Side-chain swaps in a nanobody against an Hpt domain-containing protein

The target is an Hpt domain-containing protein from Eubacteriales: MTIKQCYQAMGADFEEIFQRIPSEAMIRKFAVKFPEDKSFAELTKALEQGDVETAFRAAHTIKGLCLTLGFSHLTAPASELTELLRAGRLDGSEALYDQLAQAYNRTVELLRAVD

The starting nanobody, numbered sequentially along its chain, is: EVQLVESGGGVVQPGRSLRLSCAASGFISDDDAIHWVRQAPGKGLEWIGNIFLNGVAAYNPSLKSLVTISRDDSTNTLYLQMNSLRAEDTAIYYCARSSFGFMADISSFESWGKGTLVTVSS

Modelled complex:
């Protein structure tokens, strides 16, 4: 599928990212790299270890990538998790992580189908 | 270590054009963006636009008809061309770098230059 079709399938707004990066080829380049970014795996590991500082940095990176790429379906859970971890808290992080992980895994699956 | 140095500011009459330069040194990843940002007296930071090493540029929609960002690969210099300048364009103009993941977050920009003052006055 094309990168535009992929954005539509994930429920993201391609025109939002196009306004910031007016090149479909460049958007595809950065979007298909998203599954290769290690921040999600780092977030998972840090939360399992109770390492709030590392978890915060990982969540913050994920939030930044989602905002930049226009992955609005991920931005809300990523933002909420980032703010919880910024406050130094783990209470409530599991529910936010589960929401993010579900949306993340679906997003990665779709991005891997881009030609 | 990345360093960015702005130049080309000064006093210019309303309606005139001005080109600012941002000389870059150090390693810049082709995933990084270089931004132009301005701060008018007593105001907050206003993002003007950005450019990638491959020349793809994007702009603040409110300014896009007035500005052009370009890059000279041979000199590693970025330019901000400003046209039809008005008194409200009086500001300190900065260039700054961001990684791709933080290009939408001005508070996360790095390697800020010291800025160059543009005064639009009769």
């Amino acid at each position: 599928m094309t990168i535009k079709q992929c954005y539509q399938a994930m429920g993201a707004d391609f025109e939002e990212i196009f306004q910031r990066i007016p090149s479909e080829a460049m958007i595809r380049k950065f979007a298909v790299k998203f599954p290769e970014d290690k921040s999600f795996a780092e977030l998972t590991k840090a939360l399992e270890q109770g390492d709030v500082e590392t978890a915060f940095r990982a969540a913050h990176t994920i939030k930044g990538l989602c905002l930049t790429l226009g992955f609005s379906h991920l931005t809300a859970p990523a933002s909420e998790l980032t703010e919880l971890l910024r406050a130094g808290r783990l209470d409530g992080s599991e529910a936010l992580y589960d929401q993010l992980a579900q949306a993340y895994n679906r997003t990665v699956e779709l991005l891997r189908a881009v030609d | 270590e990345v360093q960015l140095v702005e130049s080309g500011g000064g006093v210019v009459q309303p309606g005139r054009s001005l080109r600012l330069s941002c000389a870059a040194s150090g390693f810049i990843s082709d995933d990084d963006a270089i931004h132009w940002v301005r701060q008018a007296p007593g105001k907050g930071l206003e993002w003007i636009g950005n450019i990638f090493l491959n020349g793809v540029a994007a702009y603040n929609p409110s300014l896009k008809s007035l500005v052009t960002i370009s890059r000279d690969d041979s000199t590693n210099t970025l330019y901000l061309q400003m046209n039809s300048l008005r008194a409200e364009d009086t500001a300190i103009y900065y260039c700054a770098r961001s990684s791709f993941g933080f290009m939408a977050d001005i508070s996360s920009f790095e390697s800020w230059g010291k800025g160059t003052l543009v005064t639009v006055s009769s």

All structures and binding effects described here are computed predictions, and none has been measured.

What happens when F52Y adds a hydroxyl to a phenylalanine in the binder's CDR2?

Result: The variant ranks lower than the starting design, which remains the reference, the best design so far. F52 lies against the target's I21, M26 and F30, whereas the tyrosine variant cannot be placed reliably. A polar hydroxyl may be unwelcome on such a hydrophobic patch.

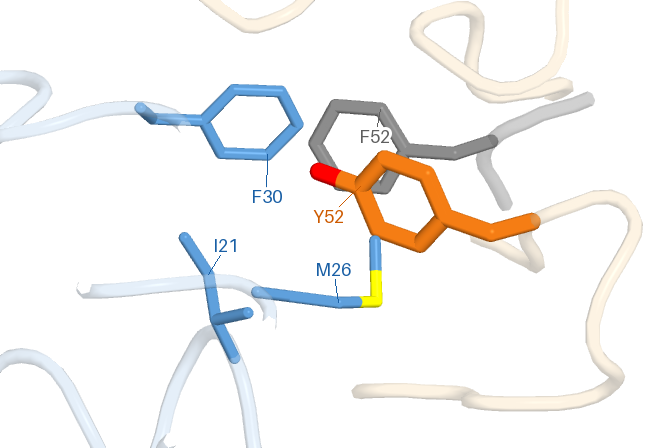
F52Y beside target I21, M26 and F30, with the old side chain gray, the new one orange and target residues blue. Here and below, any dashes link polar atoms that lie close in one sampled model; a bond that most other predictions lack is treated as absent in the text.

What does removing a methyl group from CDR2 do, as in A58G?

Result: Computed binding goes up sharply, and this variant becomes the reference. A58 rests on target R20, while glycine only grazes Q19, R20 and P22. Its neighbours gain contacts: binder N50 hydrogen-bonds to the backbone of target R20, binder Y59 forms a backbone-to-backbone hydrogen bond with target Q19, and binder V56 meets target I21. The methyl was probably holding the two chains apart.

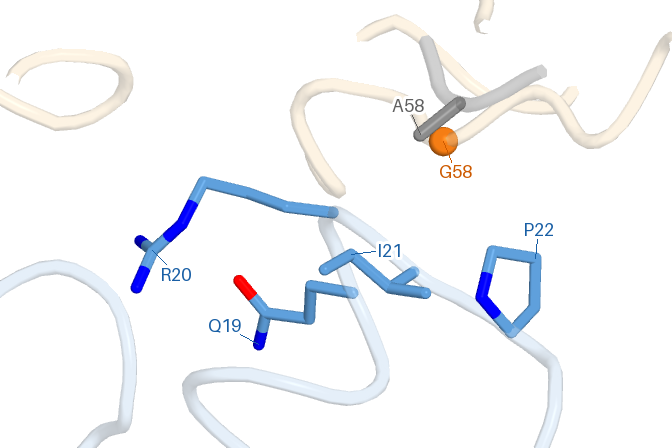
A58G with target Q19, R20, I21 and P22.

How does N54L fare, trading a CDR2 amide for a hydrocarbon?

Result: It is a far poorer predicted binder. N54 only brushes target M26, and the leucine variant has no dependable pose. That faint contact does not explain so large a loss.

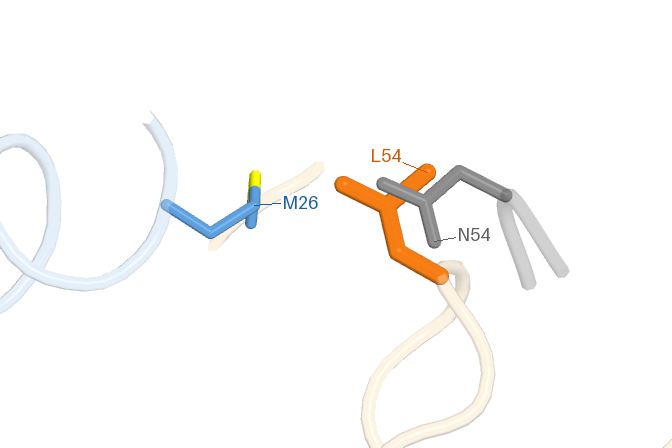
N54L next to target M26.

In CDR3, what follows when F102G removes a whole aromatic side chain?

Result: The variant ranks higher, so the reference now carries A58G+F102G. The ring merely skims target H60, T61 and T68, and glycine keeps a light touch on T68. Little packing is sacrificed, and the added flexibility may help the loop settle.

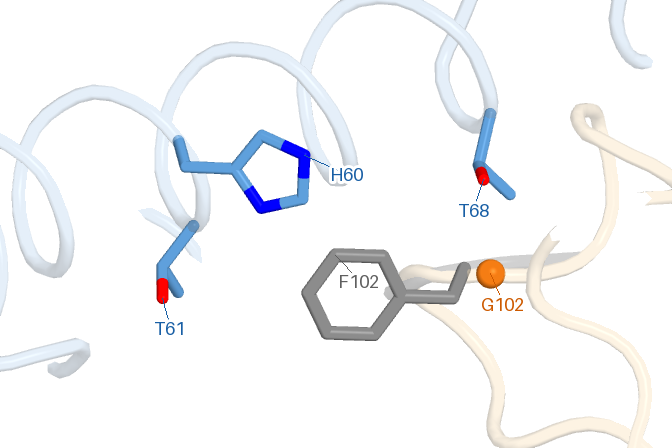
F102G with target H60, T61 and T68.

What about F100I, which exchanges a CDR3 ring for a branched chain?

Result: The swap is expected to hurt. F100 spans the target's I21, F30, L65, T68 and L69. Isoleucine keeps F30, T68 and the backbone hydrogen bond to T68, but no longer reaches the rest. A salt bridge gained between binder D31 and target K29 apparently cannot replace that hydrophobic coverage.

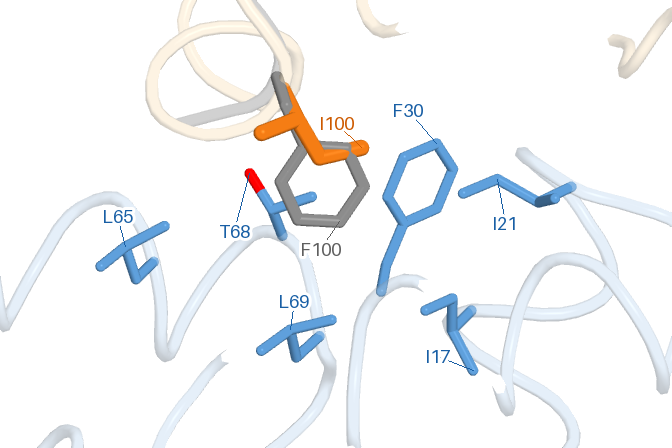
F100I among target I17, I21, F30, L65, T68 and L69.

How does CDR3 respond to the longer, polar side chain of A104Q?

Result: Computed binding drops steeply. A104 sits against target L67, and glutamine extends to R20 as well. Meanwhile the hydrogen bonds from binder N50 and Y59 disappear, as does the contact of framework P61 with target Q19. The extra length seems to disturb the fit around target Q19 and R20.

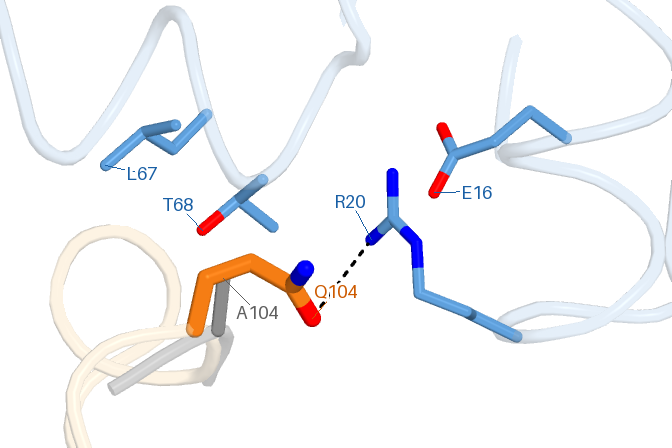
A104Q with target E16, R20, L67 and T68.

Suppose G101L gives a CDR3 glycine a sizeable hydrophobic side chain. Which way does the prediction move?

Result: This variant ranks lower. G101 contributes a backbone hydrogen bond to target T68, which leucine keeps while adding contact with G64 and L65. However, binder F100 loses target I21, and the salt bridge from binder D31 switches from target K33 to K29. Leucine may make room for itself at its neighbour's expense.

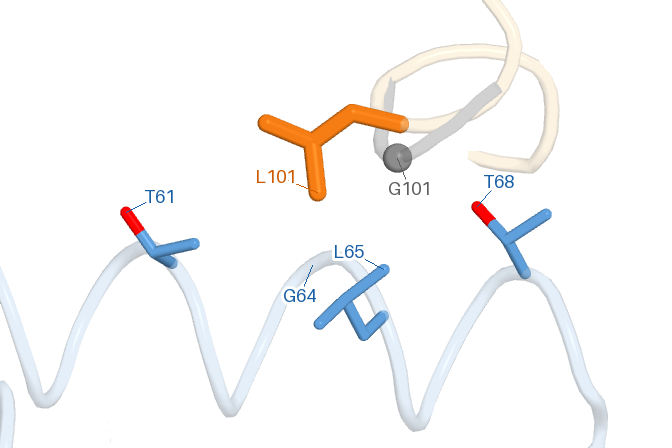
G101L near target T61, G64, L65 and T68.

What does the same exchange do in CDR2, as G58L?

Result: By the model, the variant is far less likely to bind. Glycine lies lightly against target Q19, R20 and P22, and with leucine no trustworthy pose emerges. Since alanine also trails glycine, the likely reading is that this spot has almost no room for a side chain.

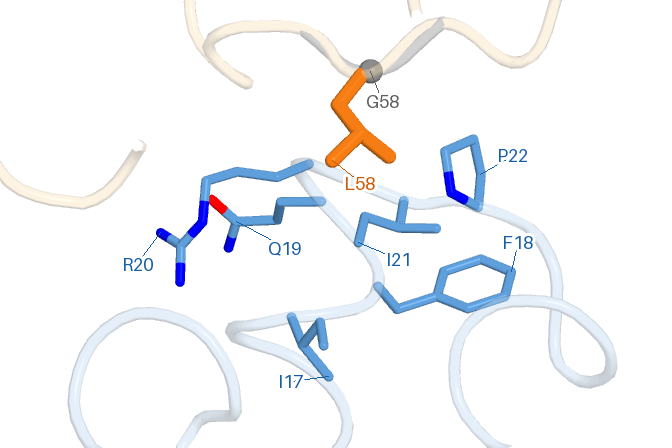
G58L laid onto the earlier design's pose, with target I17, F18, Q19, R20, I21 and P22.

What if F100Y keeps the CDR3 ring and adds a hydroxyl?

Result: It ranks far lower. Tyrosine hydrogen-bonds to the backbone of target F30, K33 and F34 and leans on K33, but of phenylalanine's packing partners only L65 remains. Binder N50 loses its bond to target R20, and binder M103 loses target I21, although binder D30 and D31 gain salt bridges to target K29. Satisfying the hydroxyl appears to pull the ring out of its hydrophobic seat.

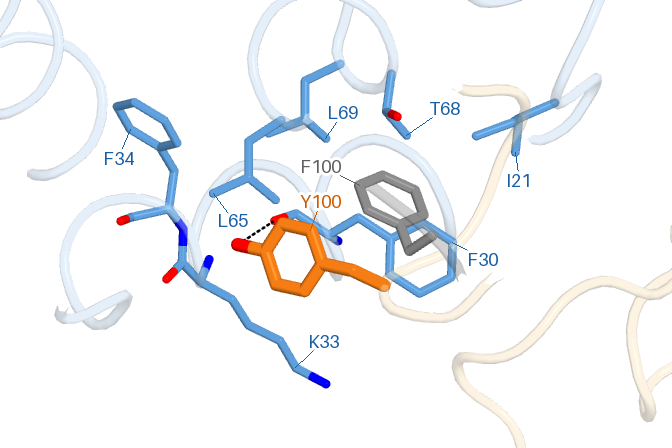
F100Y with target I21, F30, K33, F34, L65, T68 and L69.

How does a flexible hydrophobic chain compare with a CDR2 ring in F52M?

Result: The swap is expected to hurt badly. The model cannot settle on a complex, so nothing shows methionine taking over the ring's contacts with target I21, M26 and F30. Taken with the tyrosine variant, this suggests that the patch prefers a side chain both flat and nonpolar.

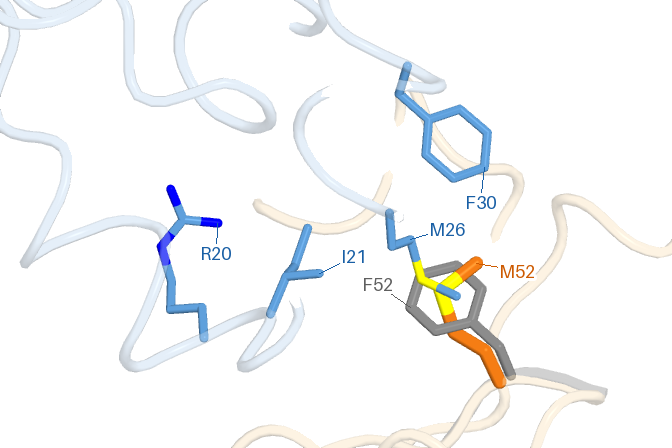
F52M beside target R20, I21, M26 and F30.

What comes of Y59N, which shrinks a CDR2 tyrosine to a small amide?

Result: Computed binding is essentially unchanged, and the reference keeps Y59. Either residue makes the same backbone-to-backbone hydrogen bond with target Q19. That bond uses no side-chain atoms, which probably explains the tolerance.

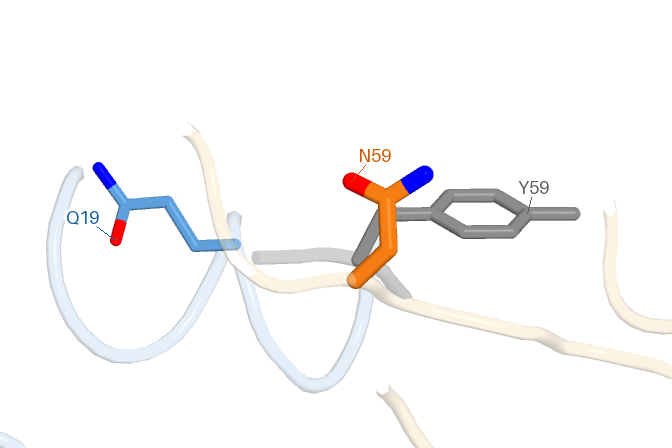
Y59N next to target Q19.

And what of trimming a CDR2 valine with V56A?

Result: This is a much poorer predicted binder. Valine covers target P22, S23 and M26, where a loop meets a helix, but alanine reaches only M26. Binder F100 also loses target L65, so valine's branches may help position the wider interface.

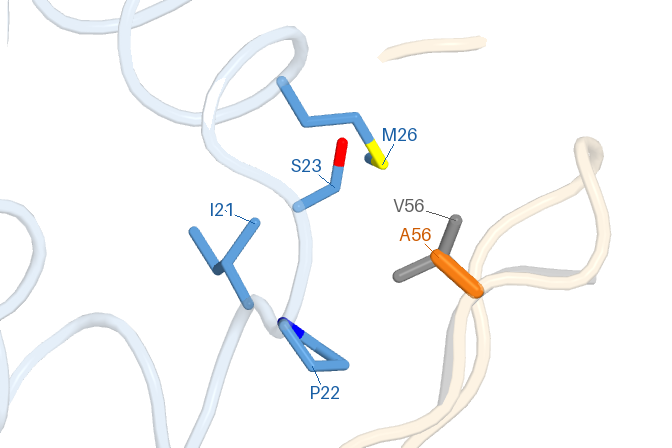
V56A with target I21, P22, S23 and M26.

Where does G101Y rank, with a large aromatic residue added to CDR3?

Result: It ranks below the reference. Tyrosine retains glycine's backbone bond to target T68, contacts L65 and L69, and hydrogen-bonds to the backbone of F30. Binder A104 gains target T68, and binder D31 trades target K33 for K29. Yet binder F52 loses target F30 and binder F100 loses target L65, so the newcomer seems to displace more valuable packing.

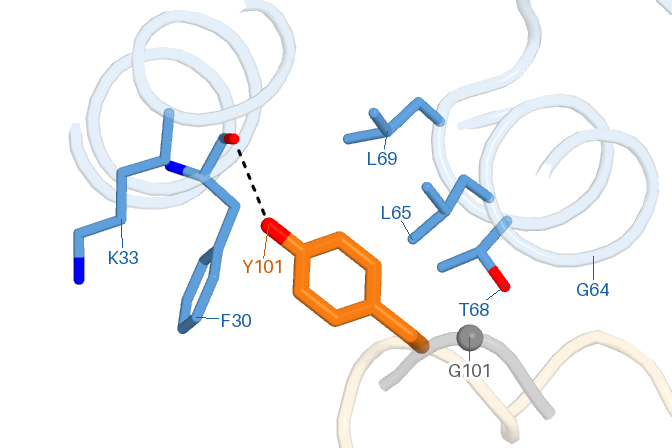
G101Y among target F30, K33, G64, L65, T68 and L69.

What is the effect of M103F, a ring in place of a CDR3 methionine?

Result: Computed binding falls a long way. Both side chains lie against target R20, I21 and T68, so the contacts offer no explanation. Perhaps methionine bends to a shape that a rigid ring cannot match.

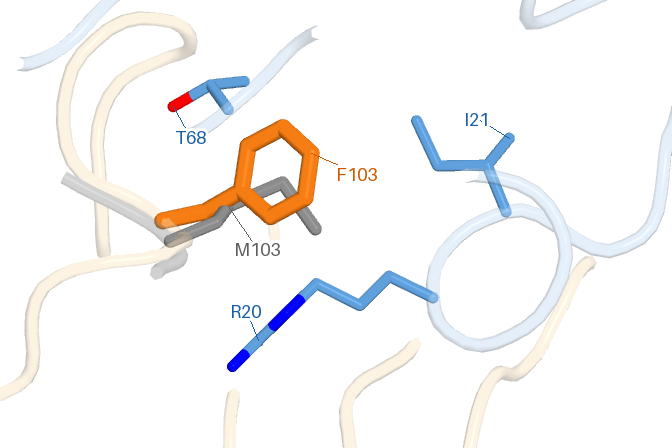
M103F with target R20, I21 and T68.

How does leucine serve in CDR3 when the swap is F100L?

Result: The model makes this variant less likely to bind. Like isoleucine, leucine holds target F30 and T68, including the backbone bond, while giving up I21, L65 and L69. Binder P61 also parts from target Q19. Neither branched chain seems broad enough to replace the ring.

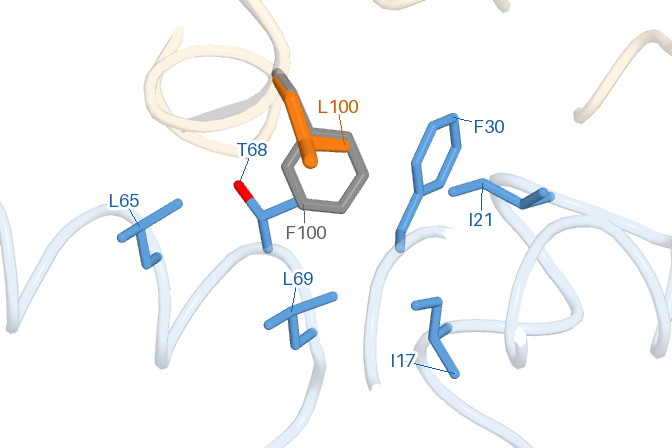
F100L among target I17, I21, F30, L65, T68 and L69.

What happens when N50D puts a negative charge in CDR2 with little change of shape?

Result: The variant ranks much lower. N50 hydrogen-bonds to the backbone of target R20, and the aspartate variant yields no reliable pose. An acid might seem a natural partner for arginine, but asparagine probably donates a hydrogen bond to the backbone carbonyl, which a charged aspartate side chain cannot do.

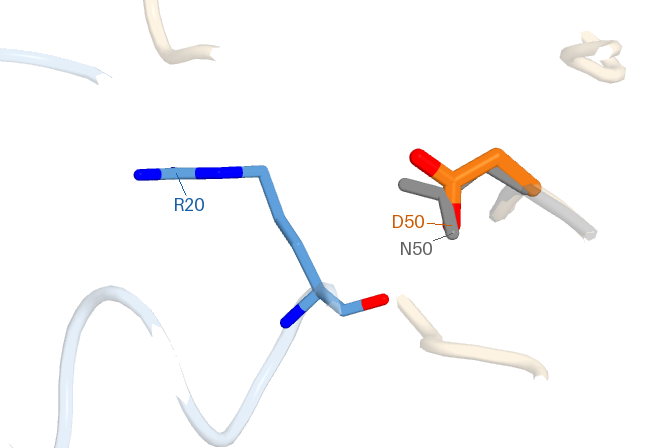
N50D laid onto the earlier design's pose, with target R20.

What about a positive charge in CDR3, through A104K?

Result: It is expected to hurt greatly. Lysine keeps alanine's contact with target L67 and forms a salt bridge with E16, but also presses against the similarly charged R20. Binder N50 loses its bond to that arginine's backbone, and binder F100 loses target L65. Because neutral glutamine also does badly, length is the likelier shared problem, with repulsion possibly adding to it.

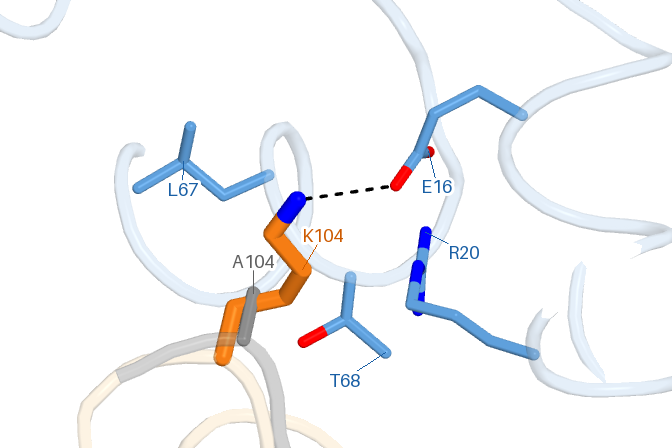
A104K with target E16, R20, L67 and T68.

What does a single methyl group do in CDR3, added by G101A?

Result: The variant is a better predicted binder, and G101A joins the reference. Alanine nestles against target L65, although glycine's backbone bond to target T68 is no longer seen. Leucine and tyrosine reach L65 too, but a methyl seems small enough to do so while leaving the packing of binder F100 intact.

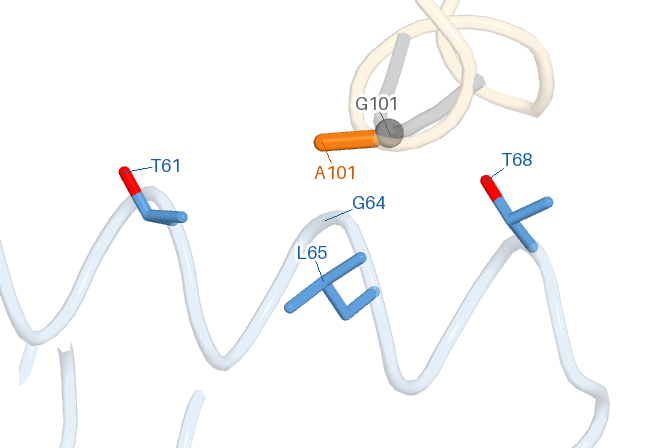
G101A near target T61, G64, L65 and T68.

How does A101N compare, with an amide at that same position?

Result: Computed binding goes down, so alanine stays. Asparagine still contacts target L65 and restores the backbone bond to T68, leaving no obvious cause among the contacts. Placing a larger, polar group against a leucine may carry a cost.

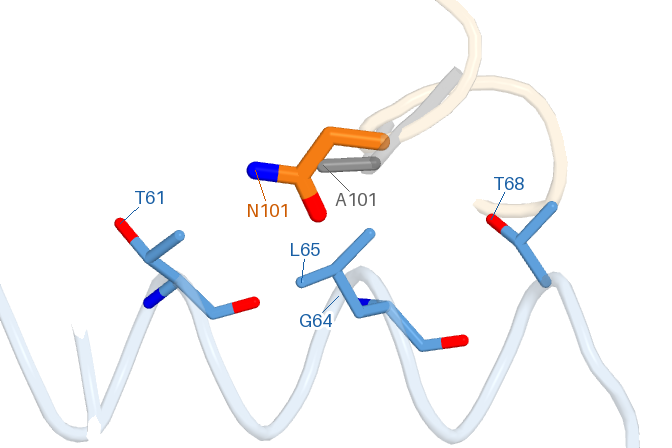
A101N near target T61, G64, L65 and T68.

The best design overall is A58G+G101A+F102G, which ranks far higher than the start and has a confidently predicted interface: EVQLVESGGGVVQPGRSLRLSCAASGFISDDDAIHWVRQAPGKGLEWIGNIFLNGVAGYNPSLKSLVTISRDDSTNTLYLQMNSLRAEDTAIYYCARSSFAGMADISSFESWGKGTLVTVSS

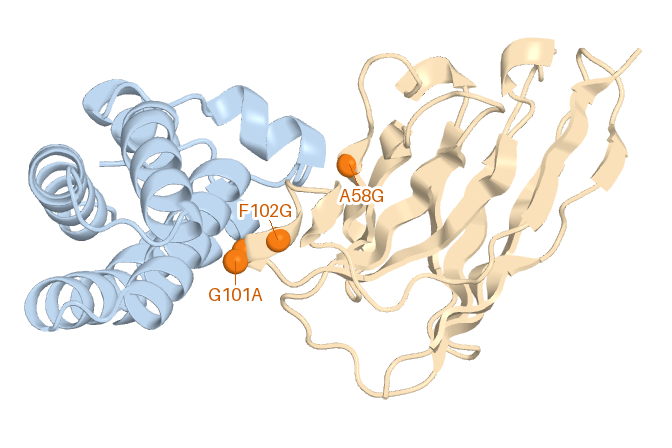
The whole final complex, with the target pale blue, the binder pale orange and the side chains that differ from the start as orange spheres.

So what does this target want from a binder? The predictions favor nonpolar coverage of its I21, M26, F30, L65 and L69, supplied chiefly by phenylalanines at binder positions 52 and 100. Tyrosine ranks lower at both, as does each nonaromatic replacement tried. Around those rings, the preferred binder residues are valine at 56, against target P22 and M26, and flexible methionine at 103, against target R20, I21 and T68.

The predictions also favor a close approach to the target's backbone at Q19 and R20. On the binder, that calls for glycine at 58, neutral asparagine at 50 and the backbone of position 59, where tyrosine and asparagine serve about equally. Framework W47 and P61 rest against the same stretch. Binder D31 adds a salt bridge to target K33, though no variant tests these supporting residues directly.

Elsewhere in CDR3, small residues rank best: alanine at 101 against target L65, glycine at 102, and alanine at 104 against target L67. By the model, the things to avoid are bulk at binder positions 58, 101 and 104, an acid at 50, leucine at 54, and new hydrogen bonds or salt bridges that come at the expense of the existing fit.